The target is the ASPIC/UnbV domain-containing protein from Pedobacter.

Target sequence: MNLSFSEELNGKPQYFIRKIWRSLSLKIQHNDFDTFESAHRLRFNTGFSKPENGTDALSAKIHTIRRFRTHASGTIASRQWKKGMAIHLSINPGTSDYFRFAPLICCTALQQVEITWPTGSEIGLPEIRIDQRRLTPQEIDLLAINDGFDTTAAFLNYFNLNFKGVLIHWTNFSY

Starting minibinder, the first template: MTEQEKFEKEKKRKYKEYSKVAFKIAKENPGSRLGQLTPGHLEHVIQKVFKKALREAREAGKPLTLEAFLAVLLS

The predicted pose of the binder on its target:
């Protein structure tokens, strides 16, 4: 099943392709990275986006958070992510610029995610539950980095509304 | 430079300055509300406080000051 990513959020580059590659096995990184970057360069006239100060500071993006899948009508789709599904890691979904940027990987786990923002407080912090367990502040910091955000602030600014959905895993980690 | 570019540059300068002050306050007061936050959560609170204080200053027709920022931060 297709899992698409944007390289920018709110006009700011996030480097998700490179962060996802860092989550893959060392064997895959060693054997396959150059092939996929070369294919990208051939098609789009540039390699995978990278920060000006190099890639050494990039953390791994080991999972993603998504709303439940919906039909065009806005109703919840019958086909949802499931453990064991093949993941097609891609950019530019539904266009002629569609590009799969990594080998096929497997959905290893699914967890429920709920983010609840306090009412009546403009400067309050959210409660985050994964599988109905309230995360500690330290676990929220970890969640942000593992989801490919450079800081907790960036993560919370992106997920700035009440949210229900799923955490899609492709490593051995879970919360 | 356009007026919008001047505004954004000055906003970034103030944010950088005021954030340093807020982190210093948190570090010097470890038992306080701010001192108990993780650095990541403190940064998020600082961003929201800065945004609120900036909006209030603009509604009052005044430039944002450190004093106004701290009043919101410590309220």
């Amino acid at each position: 099943m297709n899992l698409s990513f944007s390289e920018e959020l709110n006009g700011k580059p996030q480097y998700f392709i490179r962060k996802i590659w860092r989550s893959l096995s060392l064997k895959i990184q060693h054997n396959d990275f150059d092939t996929f970057e070369s294919a990208h360069r051939l098609r789009f006239n540039t390699g995978f986006s990278k920060p000006e100060n190099g890639t050494d500071a990039l953390s791994a993006k080991i999972h993603t958070i998504r709303r439940f899948r919906t039909h065009a009508s806005g109703t919840i789709a019958s086909r949802q992510w499931k453990k064991g599904m093949a993941i097609h890691l891609s950019i530019n979904p539904g266009t002629s610029d569609y590009f799969r940027f990594a080998p096929l990987i497997c959905c290893t786990a699914l967890q429920q995610v709920e983010i609840t923002w306090p009412t009546g407080s403009e400067i309050g912090l959210p409660e985050i539950r994964i599988d109905q367990r309230r995360l500690t502040p330290q676990e929220i910091d970890l969640l942000a980095i593992n989801d490919g955000f450079d800081t907790t602030a960036a993560f919370l600014n992106y997920f700035n509304l009440n949210f229900k959905g799923v955490l899609i895993h492709w490593t051995n980690f879970s919360y | 430079m356009t007026e919008q570019e001047k505004f954004e540059k000055e906003k970034k300068r103030k944010y950088k300055e005021y954030s340093k002050v807020a982190f210093k306050i948190a570090k010097e007061n470890p038992g306080s509300r701010l001192g108990q936050l993780t650095p990541g959560h403190l940064e998020h609170v600082i961003q929201k406080v800065f945004k609120k204080a900036l909006r209030e200053a603009r509604e009052a027709g005044k430039p944002l000051t450190l004093e106004a920022f701290l009043a919101v931060l410590l309220s």

Computation, not experiment, lies behind every structure and every effect on binding described here.

The first design is H41K/H44E/V49E/K52E. Binder H41 rests on target L125, P137 and I140 and hydrogen-bonds to D141, while binder H44 touches target W117, L125, A153 and L156 and hydrogen-bonds to N157. Binder V49 meets target I123, and binder K52 forms a salt bridge with target E122. The set is a large predicted loss for binding. No reliable bound arrangement emerges, but the mutations put charges against hydrophobic surface and an acid beside target E122, either of which could hurt.

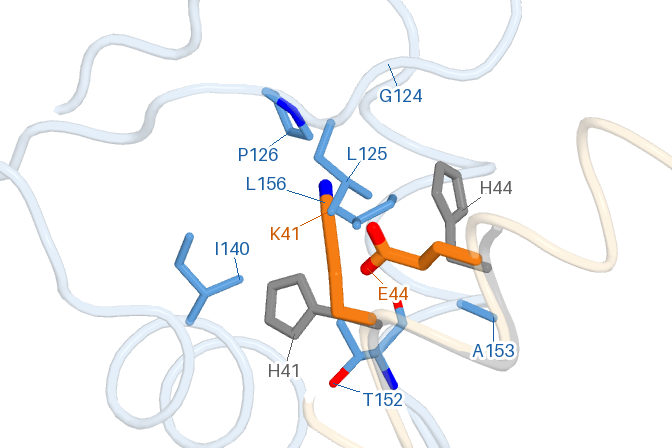
H44E and H41K are overlaid on the template's pose, with old side chains in gray, new ones in orange and target residues, including L125, I140 and L156, in blue. In every panel, a dashed line is a polar contact in that particular model; only those that persist from model to model count as bonds in the text.

Next is E10F/E43D/K48R/V49A. Binder E10, in helix 1, has no lasting target contact. In helix 2, E43 touches target A153, K48 and V49 touch target I123, and K48 also hydrogen-bonds to the target's E122 backbone. In this variant, the binder's modelled hold on the target is weaker. Its placement is uncertain, so contacts cannot tell us which mutation is responsible.

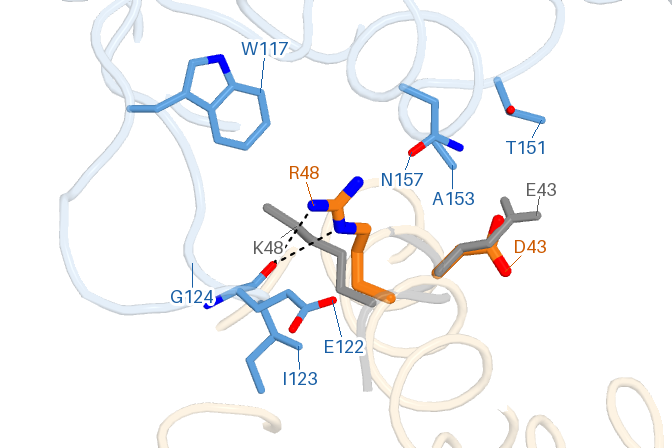
K48R and E43D are shown with target residues including E122, I123 and A153.

L37E/E43G/H44Y/K52G changes binder L37, a loop residue that grazes target L125, along with E43 on target A153, H44 in the patch around target L156, and K52 at target E122. Were the binder to take on these mutations, the expected result would be a large loss of binding. The complex is not modelled with confidence. Two glycines may loosen helix 2, and G52 cannot form a salt bridge, but neither effect is isolated.

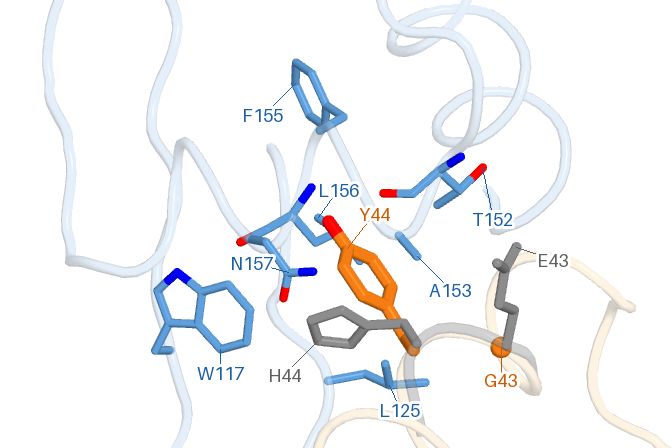
H44Y and E43G are overlaid on the template's pose near target W117, L125, A153 and N157.

E43F changes only the binder glutamate that lies against target A153. Introduced into this binder, it is a major predicted setback. There is no dependable pose to inspect, though a bulky ring may fit poorly here, or the glutamate's charge may matter.

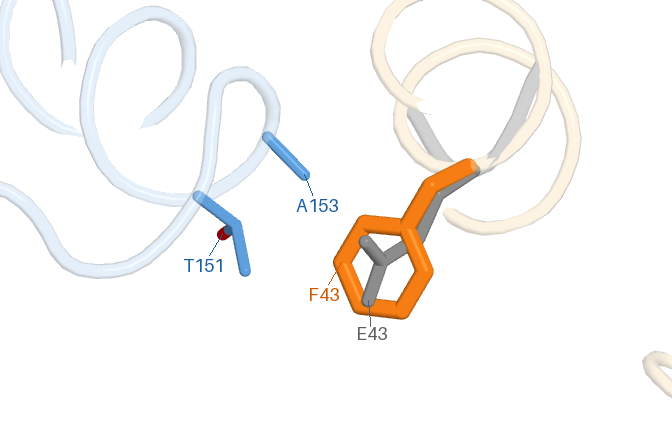
E43F is overlaid on the template's pose beside target T151 and A153.

In E43K/V45A/K48P/R55H, the outgoing binder residues contact target A153 (from E43), L125 (from V45), E122 and I123 (from K48), and E122 again through a salt bridge (from R55). The variant is predicted to bind the target far worse. It has no well-defined docking position. Proline inside helix 2 is an obvious suspect, although the other mutations also alter contact residues.

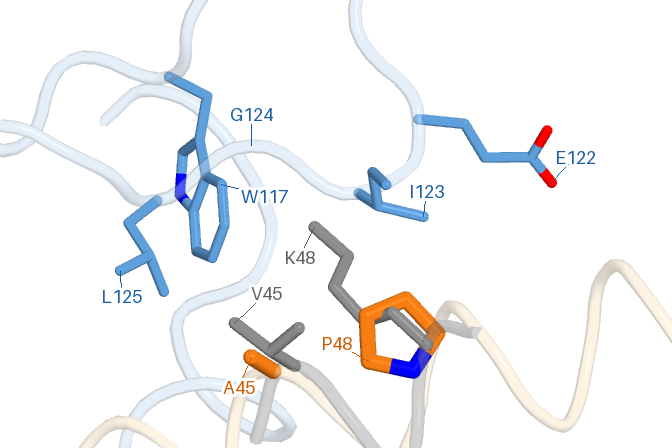
K48P and V45A are overlaid on the template's pose near target E122, I123 and L125.

E43W again replaces the binder's contact with target A153. In computed binding, this variant falls far below the template. Its placement is unresolved, but with phenylalanine giving the same result, position 43 seems unsuited to large aromatics.

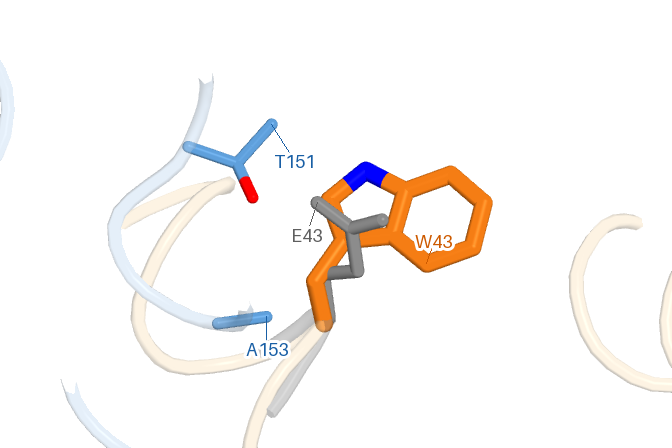
E43W is overlaid on the template's pose next to target T151 and A153.

H41L/H44M/K52M/R55V replaces the two binder histidines that flank target L125 and hydrogen-bond to D141 and N157, plus both binder residues that form salt bridges with target E122. The combination is a large predicted gain for binding and becomes the template.

Binder L41 now sits on target L125 and P137, and M44 lies across target L125, A153, L156 and N157. Binder M52 leans on target E122, V55 has no steady partner, and K48 gains contact with target W117. Nonpolar side chains probably suit the mostly hydrophobic patch around target L125 well enough to outweigh the lost polar bonds, but no single mutation can take the credit.

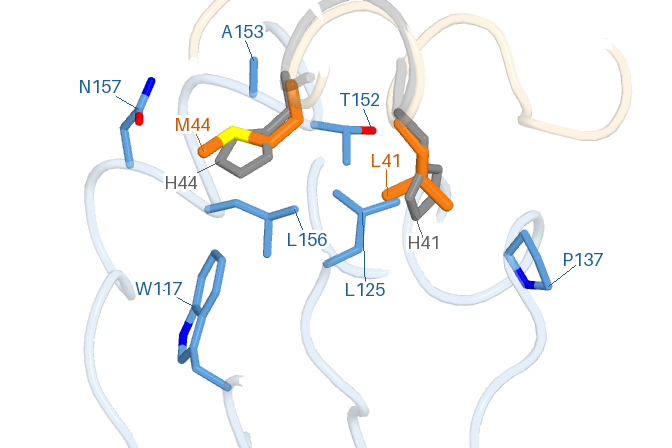
H44M and H41L are shown with target residues including L125, P137, A153 and L156.

G40H adds a side chain where the binder only brushes target D141, T152 and A153. In this variant, the predicted hold on the target is much weaker. Binder H40 and T38 press against target D141, and K48 gains a hydrogen bond to the target's G124 backbone. However, binder M44 and Q47 both lose target N157, and K48 loses target W117. The added bulk seems to shift the helix, gaining local contacts at the expense of those farther along.

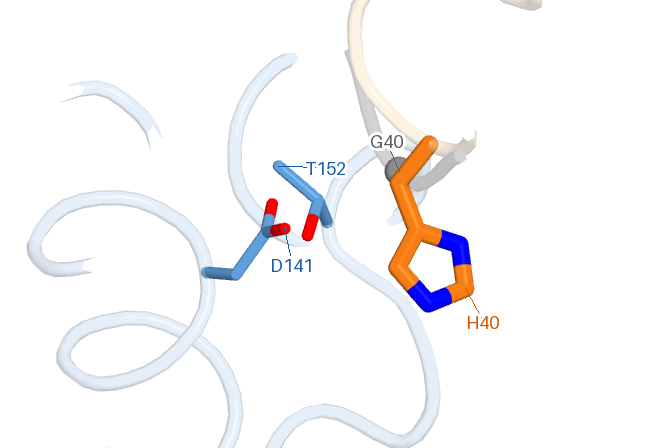
G40H is shown beside target D141 and T152.

T38Q alters a binder loop residue that touches target P137 and Q138 and hydrogen-bonds to D141. Were the binder to adopt it, the computed result would be a large loss of binding. No trustworthy pose comes out. Glutamine can hydrogen-bond too, but it may be too long and flexible to reproduce threonine's close fit.

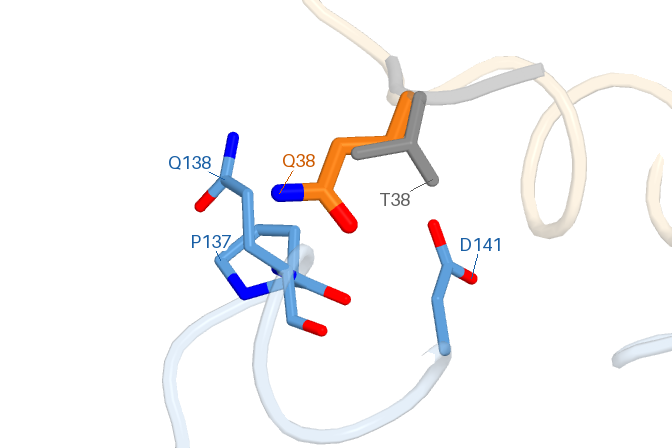
T38Q is overlaid on the template's pose with target P137, Q138 and D141.

G40Y returns to the binder glycine that skims target D141, T152 and A153. Introduced into the template, it is a severe setback for predicted binding. The bound geometry is uncertain, but the result agrees with G40H in suggesting too little room for a ring.

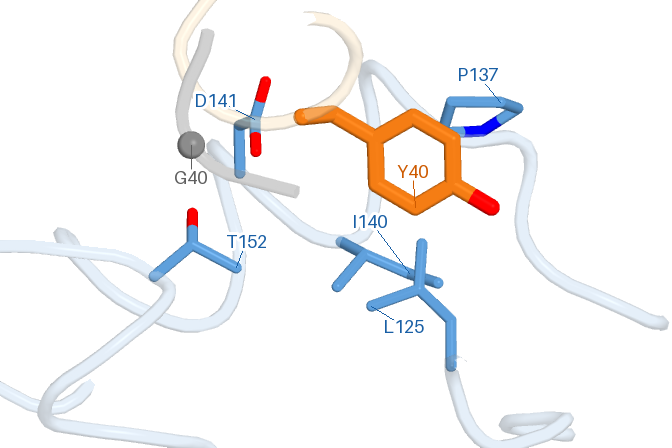
G40Y is shown with target residues including I140, D141 and T152.

K48N shortens the binder lysine that lies against target W117 and I123. The variant is expected to bind the target much worse. Binder N48 makes only glancing contact with target I123 and G124, so asparagine is probably too short to replace the packing supplied by lysine's carbon chain.

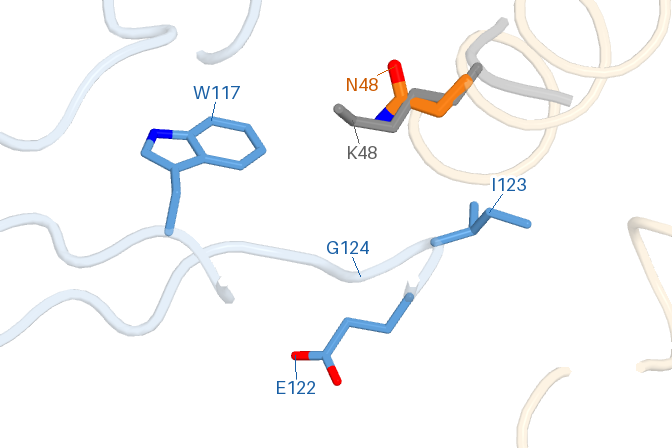
K48N is shown with target W117, E122, I123 and G124.

V55R restores the starting residue where the binder's valine has no consistent target contact. In modelled binding, this variant is stronger than the template, and it is carried forward. Binder R55 recovers its salt bridge with target E122, which likely explains the gain, since valine has neither the reach nor the charge. The earlier combination apparently improved in spite of R55V, a good reason to retest grouped mutations individually.

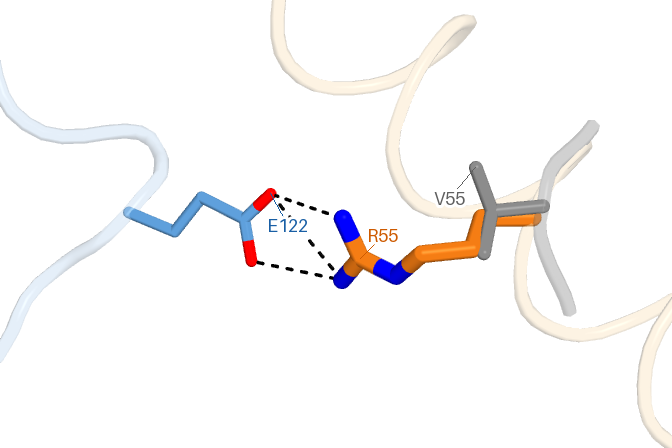
V55R is shown with target E122.

L41Q puts an amide in place of the binder leucine resting on target L125 and P137. It is a large computed loss for binding, and the new contacts cannot be assigned reliably. Because glutamine is similar to leucine in size, its polarity against these nonpolar target residues is the likelier problem.

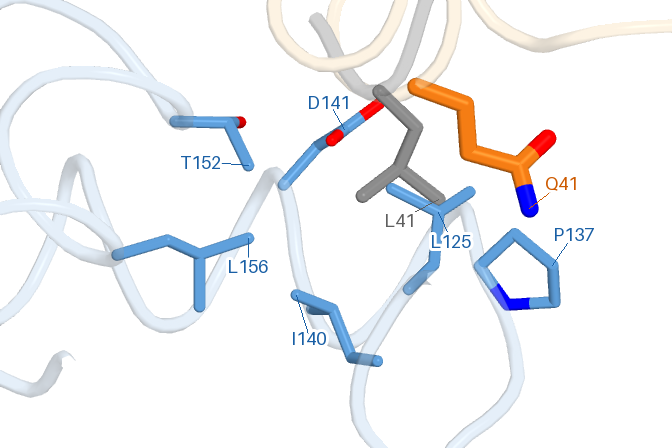
L41Q is shown with target residues including L125, P137 and I140.

Q47N removes one methylene from the binder side chain that hydrogen-bonds to target N157. In this variant, the binder's predicted hold is far weaker. Binder N47 keeps no stable target contact, which suggests that the same amide on a shorter stalk cannot reach its partner.

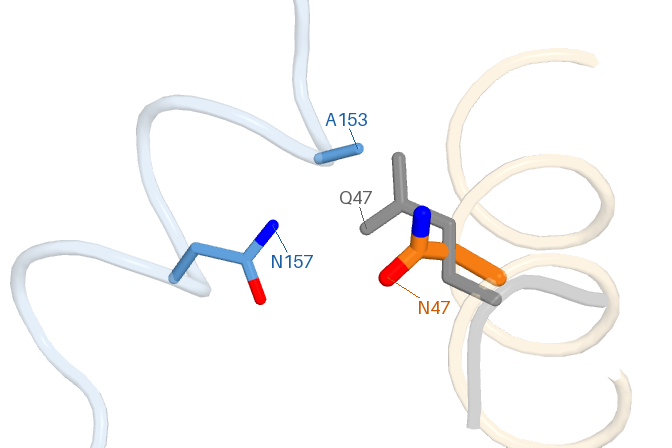
Q47N is shown near target A153 and N157.

G40T places a small branched side chain at the binder's light contact with target D141, T152 and A153. Were the binder to take it on, the predicted result would be a loss of binding. Binder T40 just grazes target D141 and T152, while M44 gains target T152 and M52 gains target I123. As with G40H, though, binder M44 and Q47 lose target N157, and K48 loses target W117. Even modest bulk here appears to change how the helix sits.

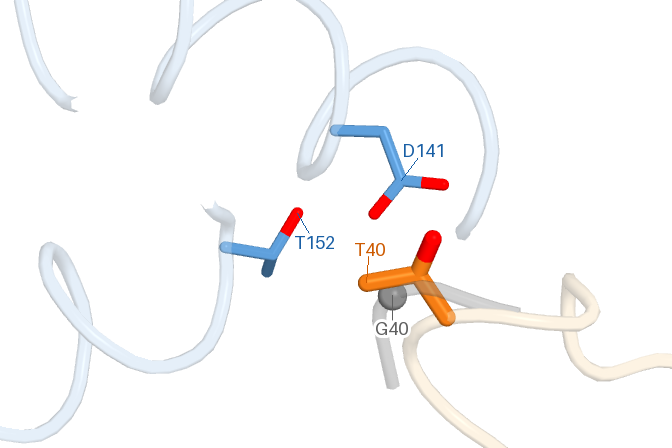
G40T is shown next to target D141 and T152.

K48Q replaces the binder lysine that, in the current template, touches target W117 and I123 and hydrogen-bonds to the E122 backbone. Introduced here, it is a predicted improvement for binding and gives the new template. Binder Q48 keeps the contact with target I123 and hydrogen-bonds to the target's G124 backbone instead, while binder M52 also picks up target I123. Glutamine seems to have the reach that asparagine lacks, and a positive charge is evidently unnecessary at this position.

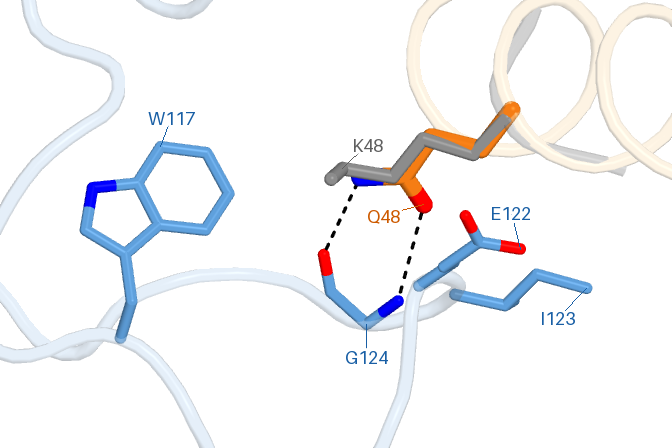
K48Q is shown with target W117, E122, I123 and G124.

T38R/L41A/M44I/M52V spans much of the interface. Binder T38 contacts target P137, Q138 and D141; L41 touches target L125, P137 and T152; M44 covers target L125, A153, L156 and N157; and M52 meets target E122 and I123. The variant is predicted to bind far worse, so the template stays.

Binder R38 keeps its neighbors and forms a salt bridge with target D141, and V52 retains the same partners. Binder A41, however, reaches only target L125, and I44 trades target N157 for W117. Reduced packing at 41 and the altered fit at 44 are plausible causes, though the mutations cannot be separated.

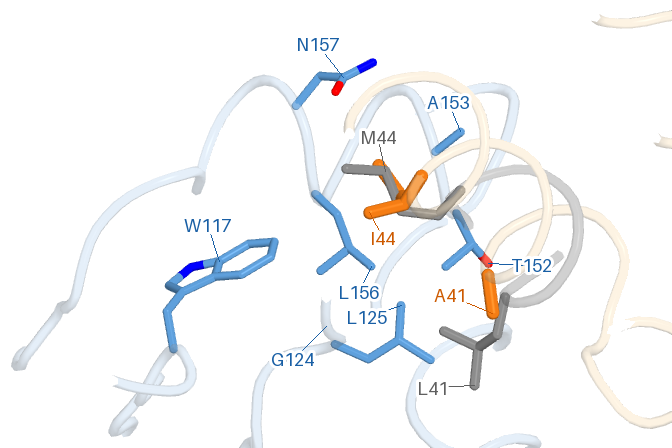
M44I and L41A are shown with target residues including W117, L125, L156 and N157.

The best design overall carries H41L/H44M/K48Q/K52M and is predicted to bind far better than the start, with a confidently modelled interface.

Final sequence: MTEQEKFEKEKKRKYKEYSKVAFKIAKENPGSRLGQLTPGLLEMVIQQVFKMALREAREAGKPLTLEAFLAVLLS

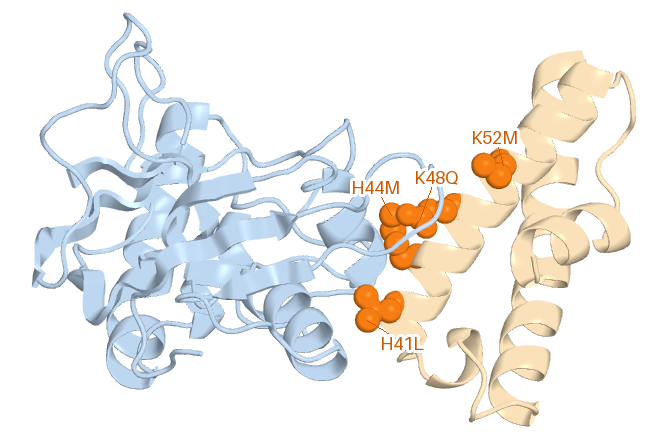
The whole final complex is shown with the target in pale blue, the binder in pale orange and the side chains that differ from the start as orange spheres.

For this target, the predictions favor a helix with a nonpolar contact face and polar side chains long enough to reach specific partners. Binder L41 and M44 cover the patch around target L125, P137 and L156, helped by L37 and V45, while binder V49 and M52 cover target I123. L41, M44 and M52 arrive together, and of these only L41 has support from a single mutation.

Among the binder's polar residues, the predictions favor a compact threonine at 38 for target D141, glutamine at 47 for target N157, glutamine at 48 for the target's G124 backbone, and arginine at 55 for target E122. They also favor keeping binder G40 and E43. The binder changes they argue against are added bulk at 40, large aromatics at 43, glutamine at 38 or 41, and shortening 47 or 48 to asparagine.